Client: My target is a HutD/Ves family protein from Nannocystis sp. The site is a stretch of its beta strands and the neighbouring loops, and my design is a 63-residue minibinder that meets it with two helices.

Target sequence: MSSAGLVVLRSAEHRRMRWKNGLGWTNELARAPADEAEAFAWRVSVAEVDADCEFSAFPGIDRSIAVLTGAGMELRVGAEQVTLRAGGPGFDFAGEAGVVCRLLAGPTRDFNVMTRRGVYTHTLARLRLDGARELGREEGTTLVYLVAGAAEVEGLQLAVGDCLRAEAVPGDRLRVLAGTGELVVVRLVSG

Starting binder: DDDDDEEERRRRFFREMFEFLREEAKRTGDLEYFRRQLRRLMRLQERWGVDDEELWEMMFKGI

Co-folded model of the target and the binder:
Amino acid sequence: MSSAGLVVLRSAEHRRMRWKNGLGWTNELARAPADEAEAFAWRVSVAEVDADCEFSAFPGIDRSIAVLTGAGMELRVGAEQVTLRAGGPGFDFAGEAGVVCRLLAGPTRDFNVMTRRGVYTHTLARLRLDGARELGREEGTTLVYLVAGAAEVEGLQLAVGDCLRAEAVPGDRLRVLAGTGELVVVRLVSG
Amino acid sequence: DDDDDEEERRRRFFREMFEFLREEAKRTGDLEYFRRQLRRLMRLQERWGVDDEELWEMMFKGI
Repeated sequence: MSSAGLVVLRSAEHRRMRWKNGLGWTNELARAPADEAEAFAWRVSVAEVDADCEFSAFPGIDRSIAVLTGAGMELRVGAEQVTLRAGGPGFDFAGEAGVVCRLLAGPTRDFNVMTRRGVYTHTLARLRLDGARELGREEGTTLVYLVAGAAEVEGLQLAVGDCLRAEAVPGDRLRVLAGTGELVVVRLVSG
Repeated sequence: DDDDDEEERRRRFFREMFEFLREEAKRTGDLEYFRRQLRRLMRLQERWGVDDEELWEMMFKGI
């Protein structure tokens, strides 16, 4: 009944780009607008960080980051310092901020959400699930990314690294089934 | 008619979002990240003009 507006973004189909400095990769899952060379309203990606580095600045962008794999990273954002680990909560920061990244031990893979301030708002949260869970589809775009375990959404199977993208269908819900699932859930809404 | 439906939809959205973020915060024990995410939702709610006093009380009373 609710398959409309559902797309599985397969890991093998993400747009993979080497960083100019050679210290990592970006695997872009999706962006809006999708075909623009111009500034995006929102962008979601998985970064592979191979060495200590500085993050690029993105004026006017709100960002969230969460570590998916690896030992973790220490971020210095202005005067603030935070340690991020796999399975742990994310971290929100302004895209204008200078960010120095120090890897705790070896490369990491990290989930990134960027939204243009005043145009889109996002949330990024983790979900551990062994069983069924329903998510509402009231507003905007919902992304369900499989970090570990097994999962399907509305009967669409996800392999690790795949992401279900769902557009809003007010009053409808997404049924997520998982076996020892570790998931990232992102909401992207206008405003 | 459409305005009332939109407001109700957005209230359901905010309630679900708050509860989802609260569940994560309980599991991880990280209140700072929860509050940062919640702050974004509060700004969105103000821009949308959705008023839900019960939800606001839940948000400020606790985790």

Consultant: The structures and binding outcomes here are all computed predictions, with nothing measured in a lab. Each candidate changes binder residues in the best design so far and is compared with that design.

Client: Take E16Q with R27E, in helix 1. Glu16 touches target Leu135, hydrogen-bonds to the Gly136 backbone and forms salt bridges with Arg173 and Arg187. Arg27 lies against target Arg128. Is this a weaker or stronger partner?

Consultant: Neither, by prediction, so the starting design stays. Gln16 only grazes target Gly136, Glu138 and Arg173, and Glu27 hardly reaches Arg128. Relieved repulsion might offset the lost salt bridges, or both may matter little.

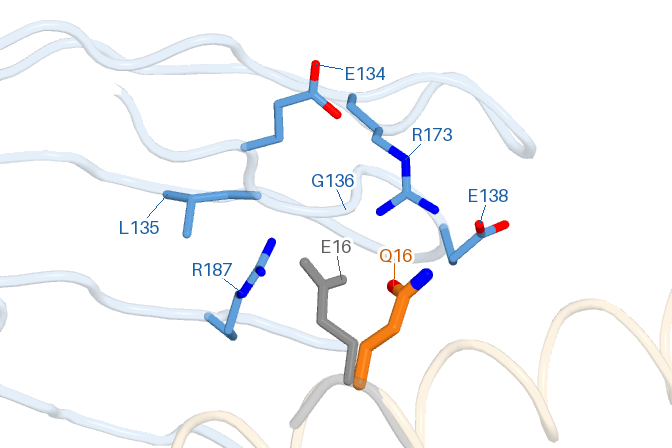
E16Q near target Gly136, Arg173 and Arg187, with the old side chain gray, the new one orange and target residues blue. In every panel, a dashed line is a polar contact in that particular model; the description keeps to bonds found in a majority of the models.

Client: In helix 2, Tyr33 rests on target Pro89, Gly90 and Phe91 and hydrogen-bonds to the Leu124 backbone. Arg40 pairs with target Asp92, touches Thr121 and hydrogen-bonds to Ser64 and His122. Does Y33F with R40E hurt or help?

Consultant: It hurts predicted binding badly, leaving no reliable placement. Glu40 probably repels target Asp92, though losing the tyrosine hydroxyl could contribute.

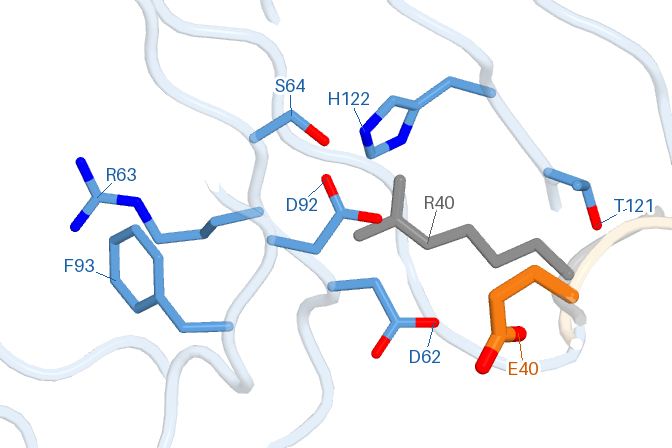
R40E on the earlier design's pose, near target Ser64, Asp92 and His122.

Client: Glu24, in helix 1, touches target Ala125 and hydrogen-bonds to the Arg126 backbone, while Arg27 meets Arg128. Is E24K with R27H tolerated without loss of affinity?

Consultant: No, predicted affinity falls sharply, and the binder's position becomes uncertain. Lysine may be unwelcome near target Arg126 and Arg128, but its effect cannot be separated from the histidine's.

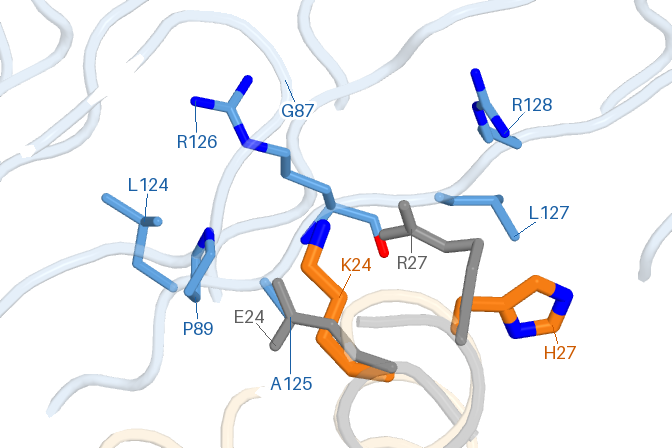
E24K and R27H on the earlier pose, near target Ala125, Arg126 and Arg128.

Client: I'm thinking about R12M with D30E. Arg12, in helix 1, forms a salt bridge with target Glu138, and Asp30, in the connecting loop, touches target Pro89. Worth it?

Consultant: Not for binding; little difference is expected, and neither change is kept. Met12 makes no lasting contact, while Glu30 still touches Pro89. The lost bridge seems dispensable, perhaps because binder Arg9 now pairs with Glu138.

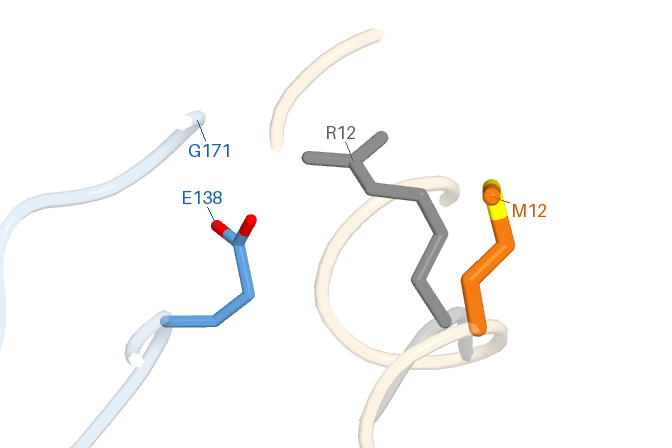
R12M near target Glu138 and Gly171.

Client: R12N with R40E replaces the arginines paired with target Glu138 and Asp92. Weaker or stronger?

Consultant: Much weaker, the prediction suggests, with no dependable binding arrangement. Since Arg12 can give way to methionine, the likelier cause is an acid facing target Asp92.

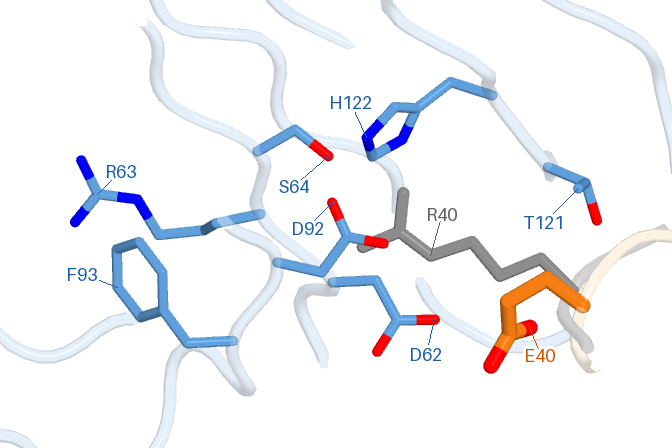
R40E on the earlier pose, near target Asp62, Asp92 and Thr121.

Client: Phe20, in helix 1, covers target Ala125, Leu127, Arg133, Leu135 and Val185. Arg36, in helix 2, pairs with target Glu80 and hydrogen-bonds to the Asp92 backbone. Say whether F20K with R36K hurts or helps.

Consultant: It hurts: a large loss is predicted, and the new contacts are uncertain. Burying lysine's charge on a mostly hydrophobic patch is probably costlier than the conservative change at 36.

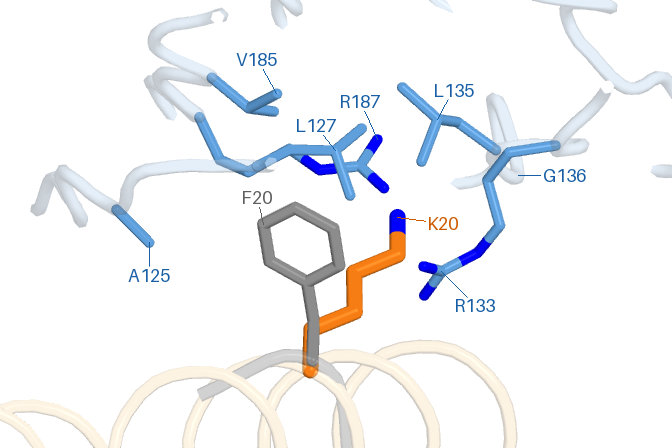
F20K on the earlier pose, near target Ala125, Leu127 and Val185.

Client: Arg10, in helix 1, pairs with target Glu139, and Gln37, in helix 2, hydrogen-bonds to the target's Leu124 backbone. Is R10N with Q37F tolerated?

Consultant: No, much of the predicted affinity is lost, and no clear docking emerges. Asparagine lacks the charge for a salt bridge, and phenylalanine's bulky ring cannot replace the hydrogen bond. Either could be responsible.

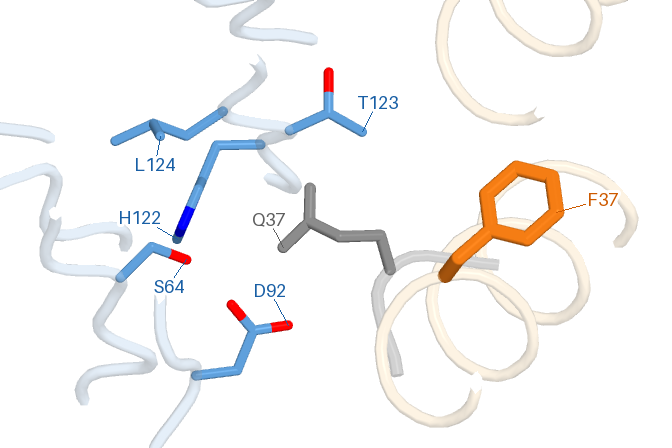
Q37F on the earlier pose, near target Asp92, His122 and Leu124.

Client: Arg12 pairs with target Glu138, and Arg36 contacts target Glu80 and Asp92. Is R12E with R36W worth it?

Consultant: Probably not; binding is predicted to fall steeply. Glu12 loses touch with the target. Trp36 rests on Asp92 without the old salt bridge or hydrogen bond, and binder Arg40 loses its packing there. Removing two positive charges near target acids plausibly explains it.

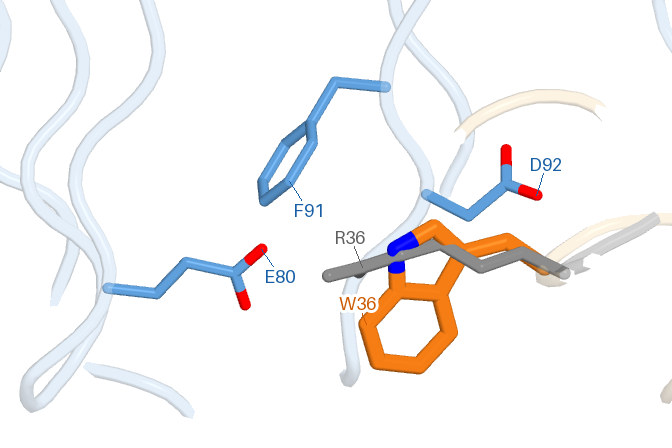
R36W near target Glu80, Phe91 and Asp92.

Client: F20Y with E24K changes the ring over target Ala125 and Val185 and the glutamate bonded to the Arg126 backbone. Is that candidate weaker or stronger?

Consultant: Far weaker, as computed, with no trustworthy placement. Both candidates carrying E24K fare badly, which casts suspicion on the lysine, although burying a hydroxyl at 20 could also cost.

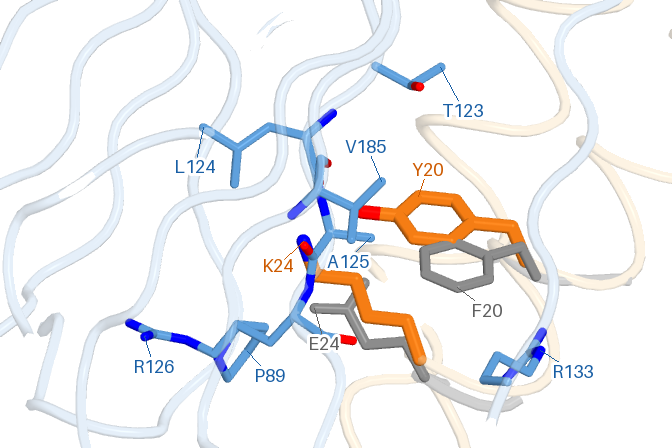
F20Y and E24K on the earlier pose, near target Ala125, Arg126 and Val185.

Client: Tyr33 covers target Pro89 through Phe91, and Arg40 reaches Ser64, Asp92, Thr121 and His122. Does Y33V with R40H hurt or help?

Consultant: It hurts modelled binding greatly. Val33 reaches only Pro89, and His40 only Asp92, with a hydrogen bond. The shorter side chains seem to cover too little of the site, despite new salt bridges from binder Arg9 and Arg43 to target Glu138 and Asp62.

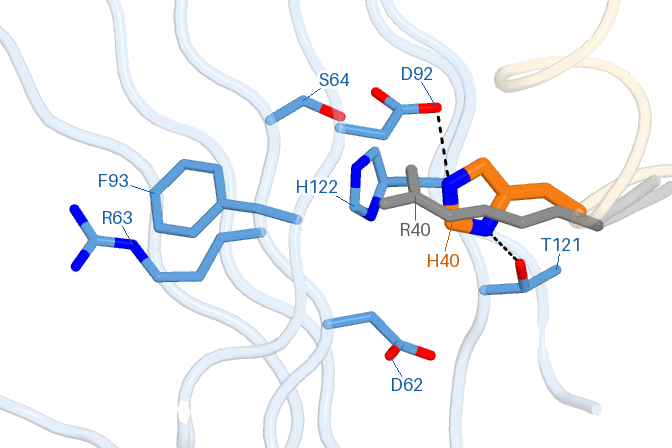
R40H near target Ser64, Asp92 and His122.

Client: Glu16 bridges target Arg173 and Arg187, and Asp30 touches target Pro89. Is E16N with D30R tolerated?

Consultant: No, predicted affinity drops heavily, and the contacts are unresolved. Charge loss at 16 alone is a poor explanation, given the tolerated glutamine candidate. Asparagine may be too short, or arginine may disturb the binder's loop.

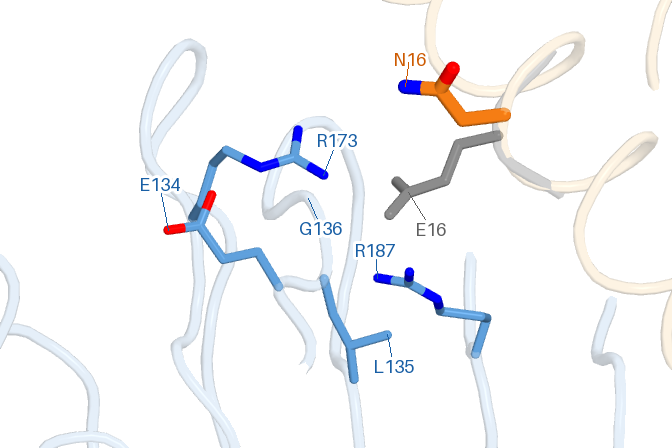
E16N on the earlier pose, near target Gly136, Arg173 and Arg187.

Client: How about R9K with E16M? Arg9, in helix 1, pairs with target Glu139, touches Pro170 and hydrogen-bonds to the Glu138 backbone. Glu16 holds those two target arginines and the Gly136 backbone. Worth it?

Consultant: Probably not; a large fall in binding is expected, without a convincing bound arrangement. Position 16 may need a long polar side chain, or lysine may fail to reproduce the contacts of Arg9.

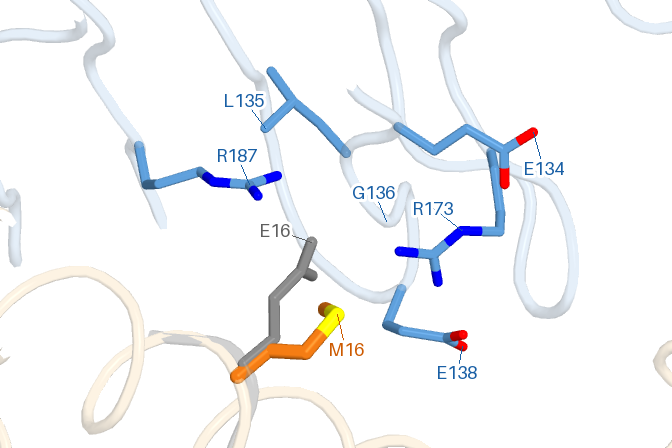
E16M on the earlier pose, near target Leu135, Arg173 and Arg187.

Client: Arg40 holds target Asp92 and His122. Further along helix 2, Trp48 lies on target Glu139 and Val189 and hydrogen-bonds to the Ser190 backbone. Is R40I with W48S weaker or stronger?

Consultant: Much weaker in the prediction, which cannot place the binder with confidence. Losing a polar network and a broad aromatic surface probably removes two supports at once.

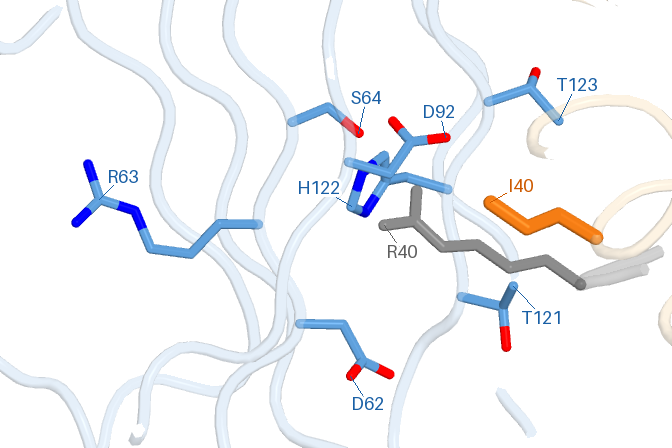
R40I near target Asp92, Thr121 and His122.

Client: Phe13, in helix 1, touches target Glu139 and Val189. Tyr33 covers target Pro89 through Phe91 and bonds to Leu124. Say whether F13A with Y33W hurts or helps.

Consultant: It helps predicted binding, making this the best design so far, with both changes carried forward. Ala13 touches only Glu139, and Trp33 sits on Pro89 and Gly90. Binder Arg27 gains a hydrogen bond to the target's Gly87 backbone, while Glu24 and Arg36 lose their backbone bonds. The contacts don't readily explain the gain, and neither change can take sole credit.

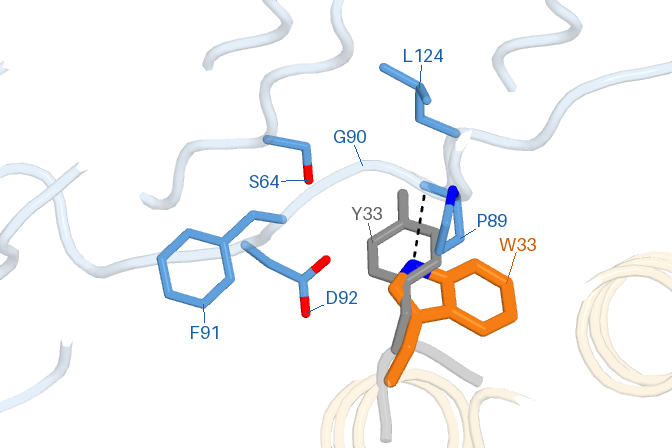
Y33W near target Pro89, Gly90 and Phe91.

Client: In that design, Asp30 touches target Pro89, and Gln37 now hydrogen-bonds to target Asp92. Is D30Y with Q37H tolerated?

Consultant: No, a large loss of affinity is predicted, with no settled placement. Tyrosine may crowd a loop position that accepts either acid, or histidine may miss the bond to Asp92.

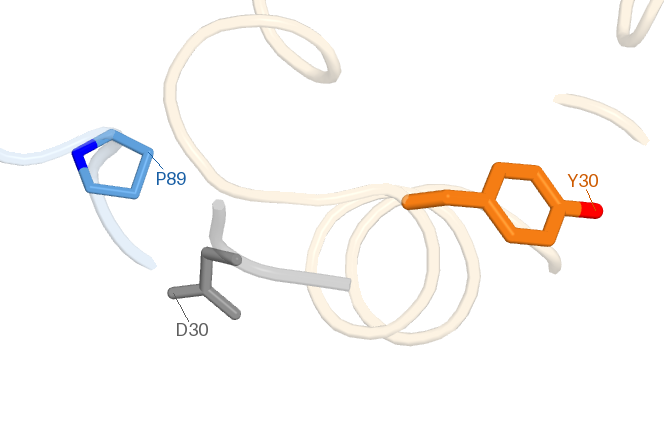
D30Y on the earlier pose, near target Pro89.

Client: I'm considering F14L with F20I. Phe14, in helix 1, makes no consistent target contact, while Phe20 now covers target Ala125, Leu127, Arg133 and Val185. Worth it?

Consultant: Probably, yes. A gain in binding is predicted, and both changes join the best design so far. Leu14 stays off the target, Ile20 keeps Ala125 and Val185, and binder Glu24 and Arg27 both gain hydrogen bonds to the target's Arg126 backbone. Smaller hydrophobic residues may let helix 1 settle against that strand, though either change could be responsible.

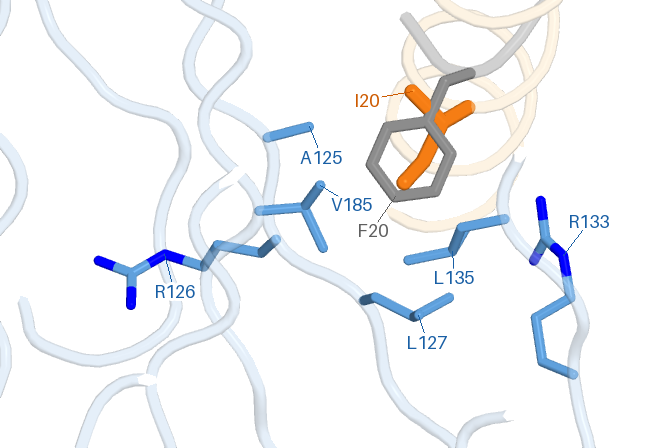
F20I near target Ala125, Arg126 and Val185.

Client: Glu23, in helix 1, forms a salt bridge with target Arg133, and Arg36 now just brushes target Phe91. Is E23Q with R36W weaker or stronger?

Consultant: Far weaker, by prediction. Gln23 keeps a hydrogen bond to Arg133, Trp36 spreads over target Gly90, Phe91 and Asp92, and binder Ile20 loses its packing. The lost salt bridge may matter, and both R36W candidates fare badly, so tryptophan may fit poorly despite its contacts.

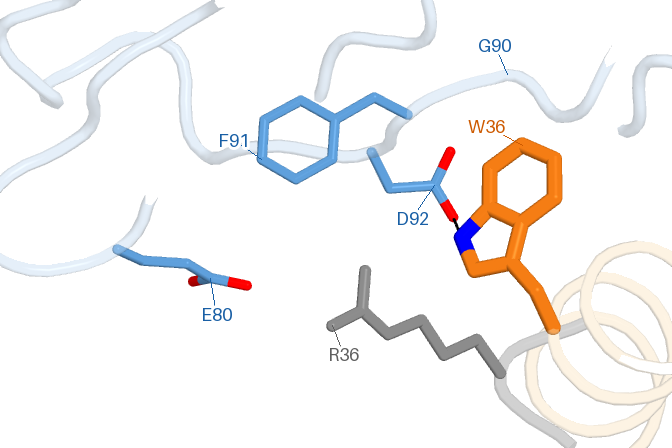
R36W near target Gly90, Phe91 and Asp92.

Client: Trp33 now rests on target Pro89 and hydrogen-bonds to the Gly90 backbone, while Gln37 bonds to Asp92. Is W33Y with Q37D tolerated?

Consultant: Yes, with predicted affinity about unchanged, so the best design so far stays. Tyr33 covers target Pro89 through Asp92 and regains the Leu124 backbone bond, perhaps offsetting repulsion between binder Asp37 and target Asp92. Ile20 loses its packing here too, so that loss alone is unlikely to explain the previous candidate.

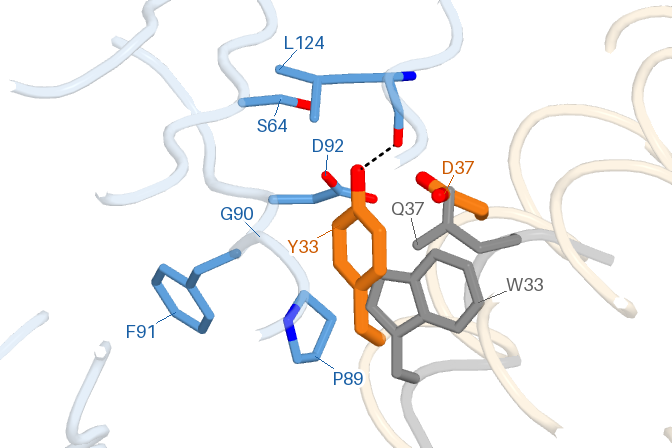
W33Y and Q37D near target Pro89, Asp92 and Leu124.

Client: Which design comes out best overall?

Consultant: The one carrying F13A, F14L, F20I and Y33W. It is predicted to bind far better than the start, with a confidently modelled interface.

Final binder: DDDDDEEERRRRALREMFEILREEAKRTGDLEWFRRQLRRLMRLQERWGVDDEELWEMMFKGI

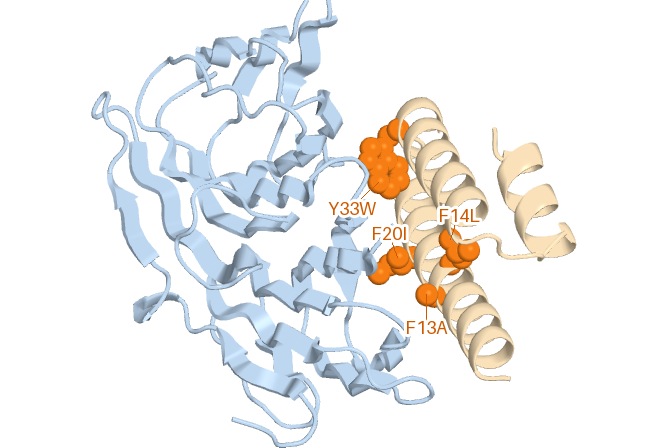
The final complex, with the target pale blue, the binder pale orange and side chains that differ from the start as orange spheres.

Client: So what does this target want from a binder?

Consultant: Changes come in pairs, so preferences at single positions are inferences. On helix 2, the predictions favor Arg40 against target Asp92 and His122; every candidate replacing it does far worse. They favor tryptophan or tyrosine at 33 over target Pro89. Leu44 and Trp48 cover target Val189, though neither is tested alone.

On helix 1, they favor a hydrophobic residue at 20 over target Ala125 and Val185, with isoleucine there and smaller residues at 13 and 14 in the best design. Glutamates at 16, 23 and 24 face the target's arginine-rich region, with glutamine apparently acceptable at 16, while Arg9 and Arg10 meet target Glu139.

The predictions argue against an acid at 40, lysine at 20 or 24, tryptophan at 36, and, more tentatively, rings at 37 or bulky replacements for the acid at 30.